Side-chain changes in a minibinder against ribonuclease VapC

An aspartate at the end of a helix stands out on this face of ribonuclease VapC, a negative charge beside a patch of leucine, valine and proline. A second aspartate, two arginines and the target's N-terminus border the patch. The binder is a helical protein of 91 residues. Every structure and binding outcome here comes from computational prediction, and none has been measured.

Target sequence: MSLVVLDTDVASAILRGRLHDRLRARLAGKTLCITFVTLAELTKWTVLRSWGPRKLADLAQWRSGVVLLPFDEAVATTWGQLQARAQHRGRPRPTNDSWIAACCLVDRLPLATFNGKDYADFAEYDGLRLFDVS

Starting binder sequence: SDEEALEQALHVIGRNVKLGVGTPDAIIILFNAAKHSPDFFKRVAKEAFKILKEGYKNDLKTLNKVLSKIIEAFKDSPVYKILLDTIKEVV

Folding the sequences together gives this model.
């Protein structure tokens, strides 16, 4: 039953039925979580693609089994610390990647992302754990 | 491990209760993930109800609303008796 946070790319792959067999097997039995950033990006995608009622109902069904991680002062403080430390290292990070990392760190959960290189600095220096998606 | 999974679940539940957002939904999801093992389910439920009791100690209306949603979600589940017994023990 361990918990795993899905980055938007992994969540999108699940919704599109494009998750490869190894990753589907690794995620089997995990409790899946998303951040407020991923919720926002999925919502934007549904509007841009003009999803009809059936597709929206499928999303709602999927989301009913996914834990939404809360945003609060602790997440905001962690974001500021992550951003400043990365900038001090000469490796400033994008805003949304930093929000996702902050959520994972505050809730002490690993991140599943197809773009592990984009989170490598947070993993090396800030204790972010990356879930094996290979 | 079961201990890591318990720690993760309780930390998430604690933050949901503190913030007052998504509390019954998160607990229902985590209880569903735990129900495959009645012993593990009881452990998760017992600690979760301690968190709910403390978090809503000054808002019994919200506590009862959250508990009612959880009870309804598991009324047809094999763990229903364990759930009710645990609520009586802790709450």

The binder's first helix runs across the site, with E4 and Q8 near the target's R129 and L3, and R15 reaching the target's D72 and D107. Its second helix rests on the target's M1, L3 and G65 to V67. Each trial alters the parent, meaning the best design so far.

The first trial combines R15->M in the first helix with I29->Y in the second, and the mutant should bind far less avidly than the parent. R15 forms salt bridges with the target's D72 and D107 and a hydrogen bond to the P70 backbone, while I29 lies against G65 to V67. The mutant has no reliable pose. Lost charge pairing or crowding by tyrosine could each be responsible.

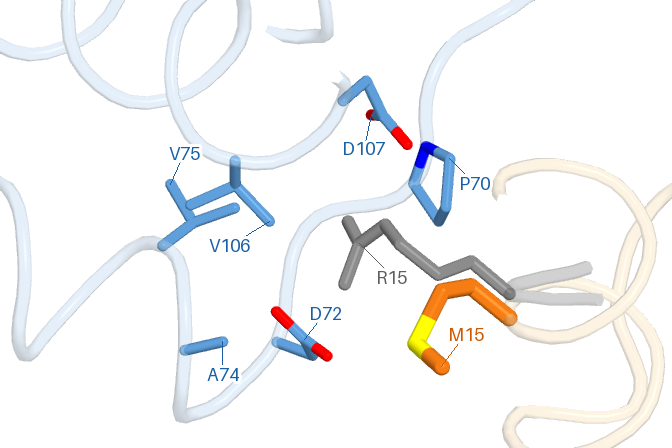
R15->M, overlaid on the parent's pose near the target's P70, D72 and D107, with the old side chain gray, the new one orange and target residues blue. These views use one predicted model apiece and draw its polar contacts as dashes; the text goes by what most predictions agree on, which may be fewer bonds.

With V12->L and V17->I, both in the first helix, predicted binding is diminished. V12 sits against the target's L3 and L69, whereas V17 makes no lasting contact. Each change adds one carbon, which may overfill a snug space, but the placement is too uncertain to tell.

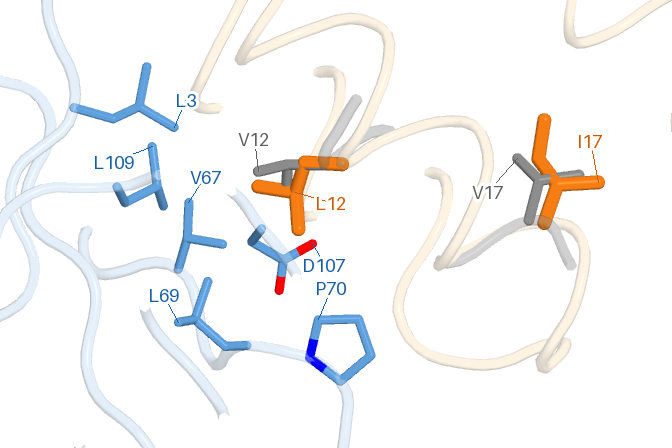
V12->L and V17->I, with the target's L3, V67, L69 and L109.

If R15->D and A34->I go ahead, the parent is expected to remain the better binder. Aspartate would bring a negative charge toward the target's two aspartates, where repulsion is plausible. A34, in the second helix, only grazes the target's M1. No dependable pose emerges, and the two effects cannot be separated.

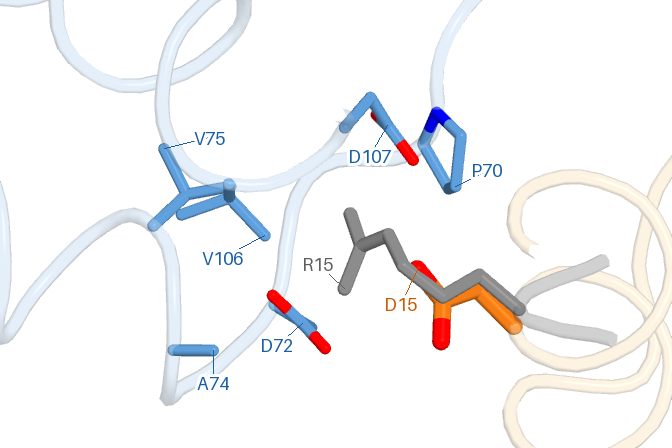
R15->D, overlaid on the parent's pose beside the target's D72 and D107.

Make H11->F and N16->F in the first helix, and predicted binding goes up sharply. H11 touches the target's D107, and F11 covers both D107 and R108. N16 hardly reaches the target's L68 and P70, while F16 settles against V67 and P70. The rings probably bury more surface than the polar residues did, though their separate contributions are unknown. R15 packs less against D107 but keeps both salt bridges. This design becomes the parent.

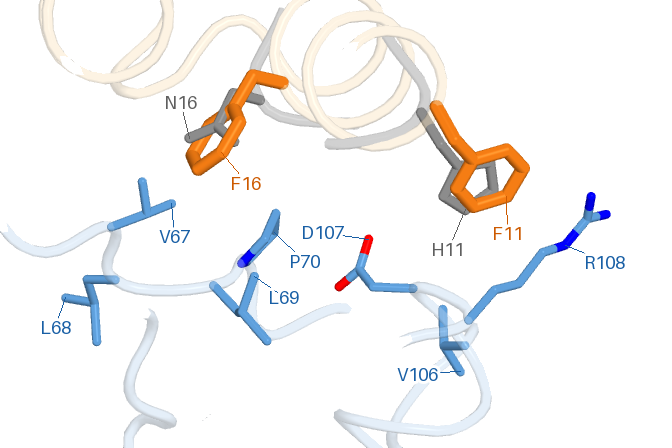
H11->F and N16->F, with the target's V67, P70, D107 and R108.

The next trial evaluates Q8->E, which is predicted to bind far more weakly than the parent. Q8 hydrogen-bonds to the backbone of the target's L3 and packs against L3 and L109. E8 keeps the hydrogen bond, loses the L3 packing and takes over the salt bridge to the target's R129 from the binder's E4. The likely cost is holding a charge beside two leucines, where a neutral amide is easier to bury.

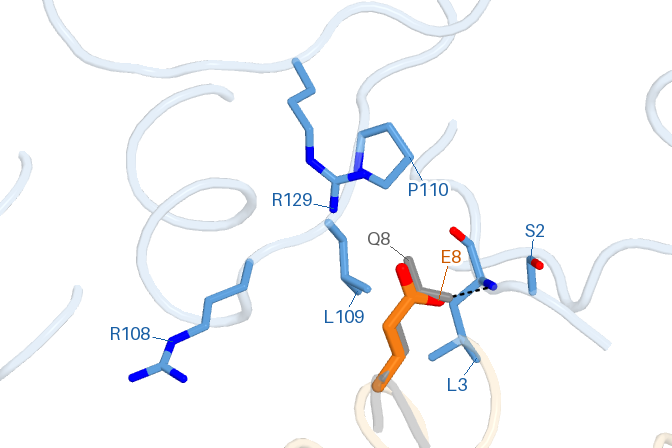
Q8->E, with the target's L3, L109 and R129.

The R15->A mutant should bind much less avidly than the parent. A methyl group can neither pair with the target's D72 and D107 nor match arginine's reach across P70 and V106, and the model finds no convincing pose. Because this change stands alone, it shows that the predicted interface depends on the arginine.

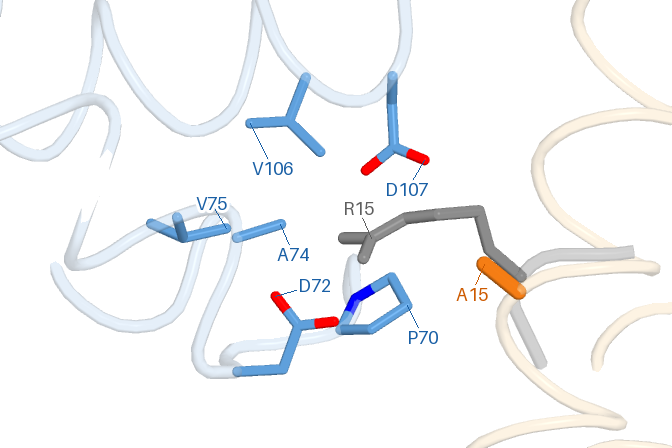
R15->A, overlaid on the parent's pose near the target's P70, D72, V106 and D107.

For A5->D with Q8->E, computed binding is reduced. D5, early in the first helix, touches the target's M1 and S2 just as alanine does. E8 this time keeps all of glutamine's contacts, so lost packing cannot be the whole reason that glutamate fares poorly. The binder's E4 again loses the target's R129, and neither new charge gains a salt bridge.

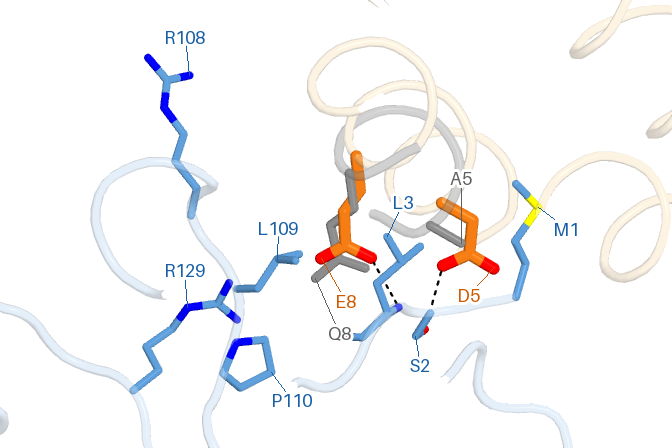
A5->D and Q8->E, with the target's M1, S2, L3 and L109.

Should R15->Y go ahead, the parent is predicted to be the better binder by a wide margin. Tyrosine offers bulk and a hydroxyl but no positive charge for the target's D72 and D107, and the pose becomes unreliable. Size alone apparently cannot replace arginine.

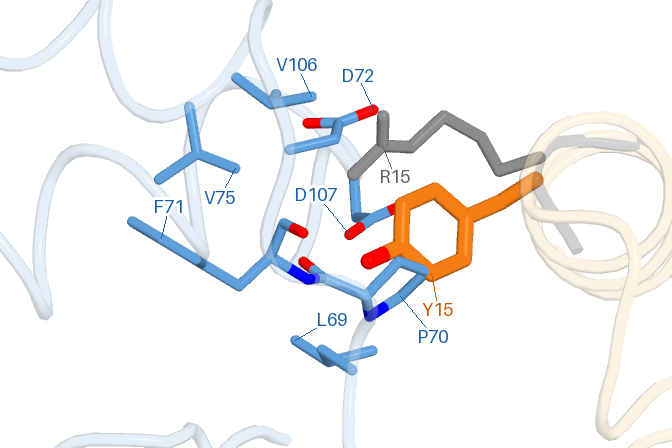
R15->Y, overlaid on the parent's pose near the target's P70, D72 and D107.

If you make P24->Q in the second helix, predicted binding stays about where it is. Neither residue holds a contact with the target. Elsewhere, I29 gains a contact with the target's V66 and L19 loses one with D72, to no evident net effect. The parent keeps its proline.

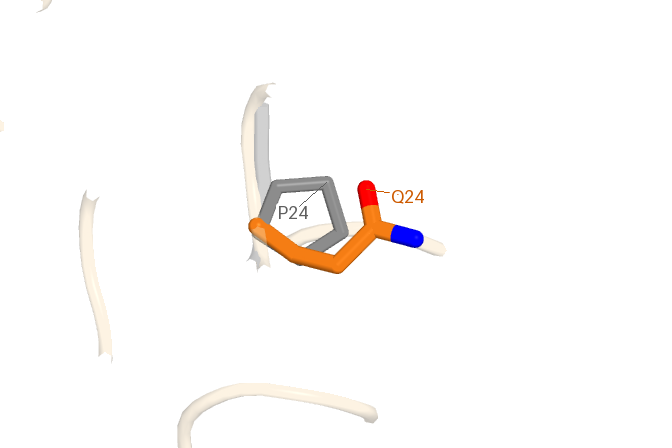
P24->Q, with no target residue close enough to draw.

Evaluated together, Q8->E and A33->T give a binder expected to hold far more weakly than the parent. A33, in the second helix, touches the target's M1, and T33 adds contacts with K30 and T31, including a hydrogen bond to T31. E8 again displaces the binder's E4 from the target's R129 and loses its packing on L3. The result resembles that of glutamate alone, so it says little about threonine.

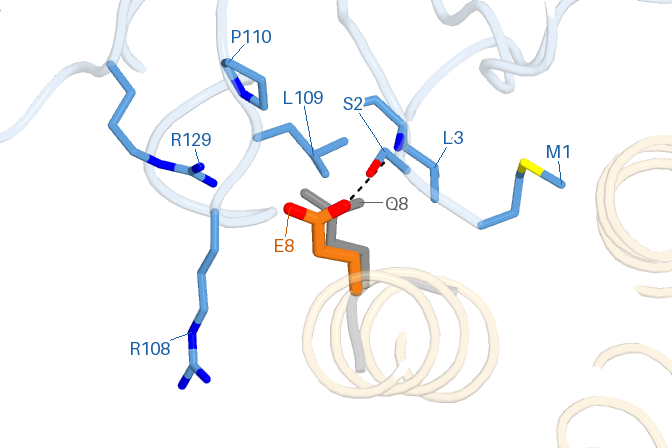
Q8->E, with the target's M1, L3, L109 and R129.

The R43->K mutant should bind much as the parent does. This third-helix position keeps its positive charge and has no persistent target contact with either side chain. The change is not kept.

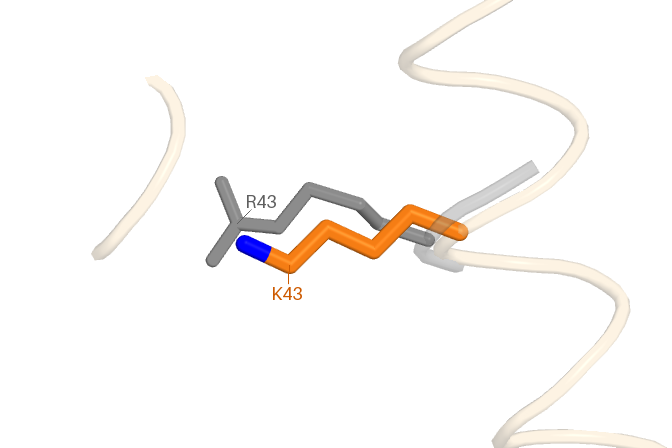
R43->K, with no target residue within drawing range.

With T23->V, modelled binding is essentially preserved. Replacing a hydroxyl with a methyl in this part of the second helix creates no steady contact with the target, and the parent stands.

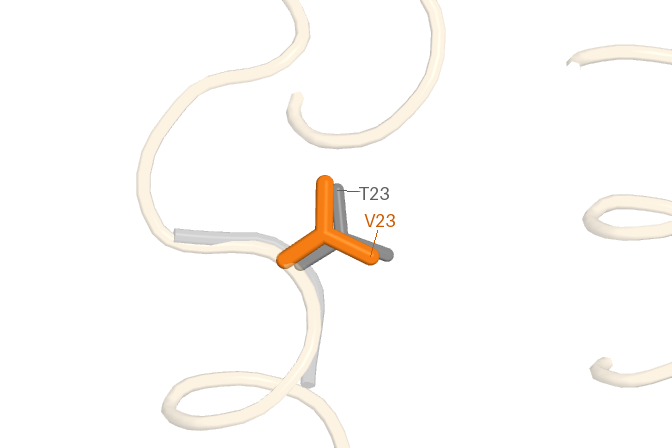
T23->V, with no target residue near enough to appear.

If I28->V goes ahead, the parent is predicted to be roughly matched. Unlike its neighbour I29, this second-helix residue has no regular target contact before or after shortening. V12 picks up the target's D107 and L19 lets go of D72, but the change brings no clear benefit and is left out.

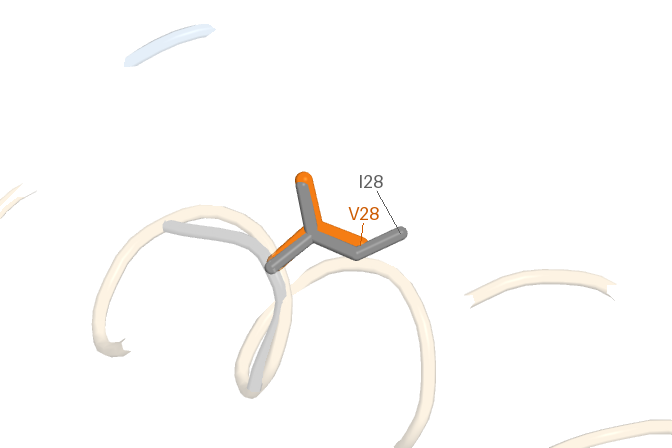
I28->V, with no target residue close enough to show.

Make Q8->E and R15->H together, and predicted binding drops steeply. The parent's contacts with the target's L3, D72 and D107 give way to an uncertain pose. Histidine is shorter than arginine and mostly neutral, so it is probably a poor partner for the aspartates, although glutamate alone already causes a large fall.

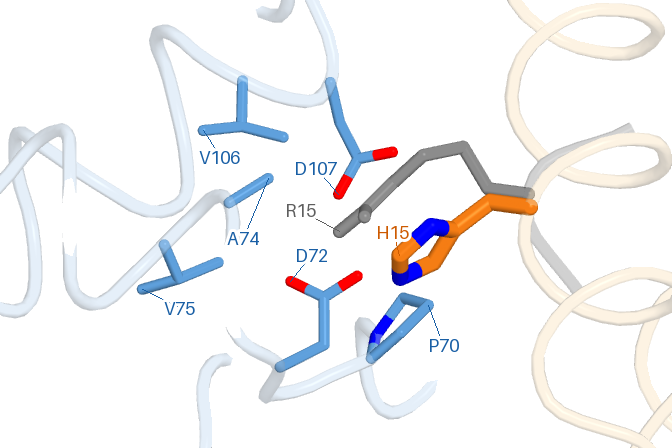
R15->H, overlaid on the parent's pose beside the target's D72 and D107.

A binder carrying R15->K and A33->V is computed to bind far more weakly than the parent, and it cannot be placed with confidence. Lysine keeps the charge but lacks the broad guanidinium group that may let arginine engage the target's D72 and D107 at once. Valine adds bulk next to the target's M1, however, so lysine cannot be judged separately.

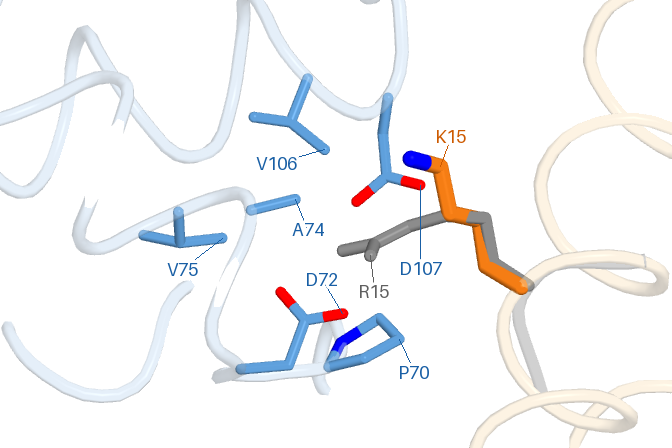
R15->K, overlaid on the parent's pose near the target's D72, V106 and D107.

The mutant with A9->I and R15->Q should bind far less avidly than the parent. In the first helix, A9 skims the target's M1 and L3, and I9 packs against M1. Q15 makes a hydrogen bond to the target's D107 but gives up both salt bridges and the packing on P70 and V106. E4, A5 and Q8 also lose target contacts. The missing arginine is the likelier cause, though isoleucine may contribute.

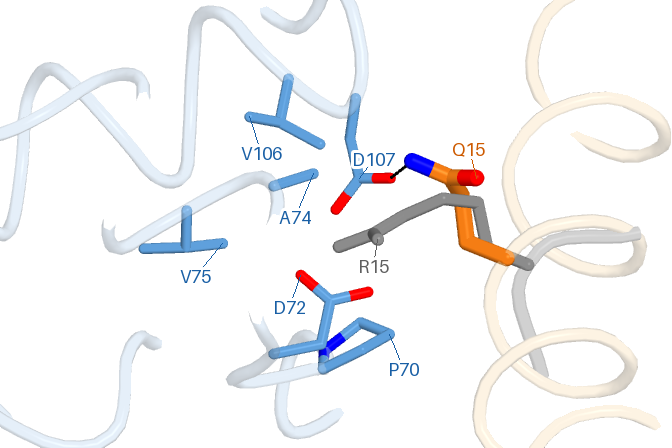
R15->Q, with the target's P70, D72, V106 and D107.

With A5->Y, predicted binding is enhanced. Alanine touches only the target's M1 and S2, whereas tyrosine also reaches L3 and hydrogen-bonds to T31. The ring seems to fill available space while its hydroxyl finds a polar partner, and the binder's S1 gains a backbone hydrogen bond with the target's M1. V12 loses the target's L3, A33 loses M1, and E4 loses R129, which suggests that this salt bridge is dispensable. The change is kept.

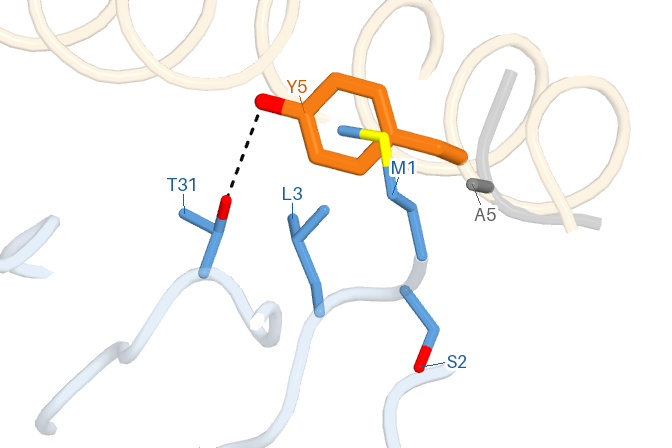
A5->Y, with the target's M1, S2, L3 and T31.

The best design overall carries A5->Y, H11->F and N16->F. It has a confidently modelled interface and is predicted to bind far better than the starting design.

Final binder sequence: SDEEYLEQALFVIGRFVKLGVGTPDAIIILFNAAKHSPDFFKRVAKEAFKILKEGYKNDLKTLNKVLSKIIEAFKDSPVYKILLDTIKEVV

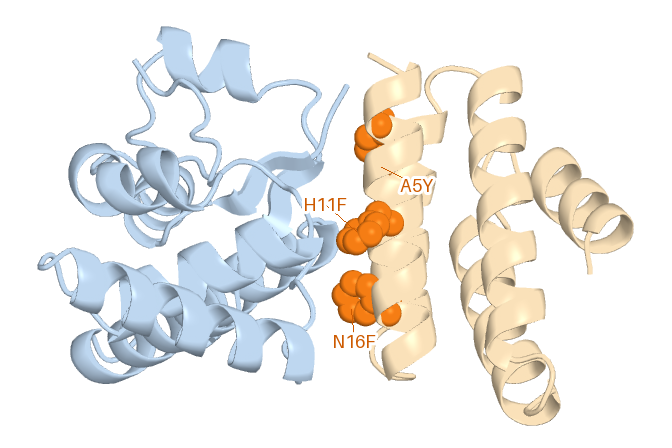
The whole final complex, with the target pale blue, the binder pale orange and the side chains that differ from the start as orange spheres.

Against this target, the predictions favor a first helix with arginine at position 15, bridging the target's D72 and D107, and neutral glutamine at 8, bonded to the L3 backbone. They favor tyrosine at 5 for the target's N-terminus and T31, and phenylalanines at 11 and 16, tested only as a pair, for D107 and R108 and for V67, L69 and P70 respectively. The binder's L19, I29, L30 and F40 supply further hydrophobic contacts, although none was varied alone.

The predictions argue against glutamate at binder position 8 and against replacing R15, since every design with either change fares worse. Enlarging V12 and V17 together is also unfavorable. The changes tried at 23, 24, 28 and 43 make little predicted difference, so the better prospects appear to lie with side chains that face the target.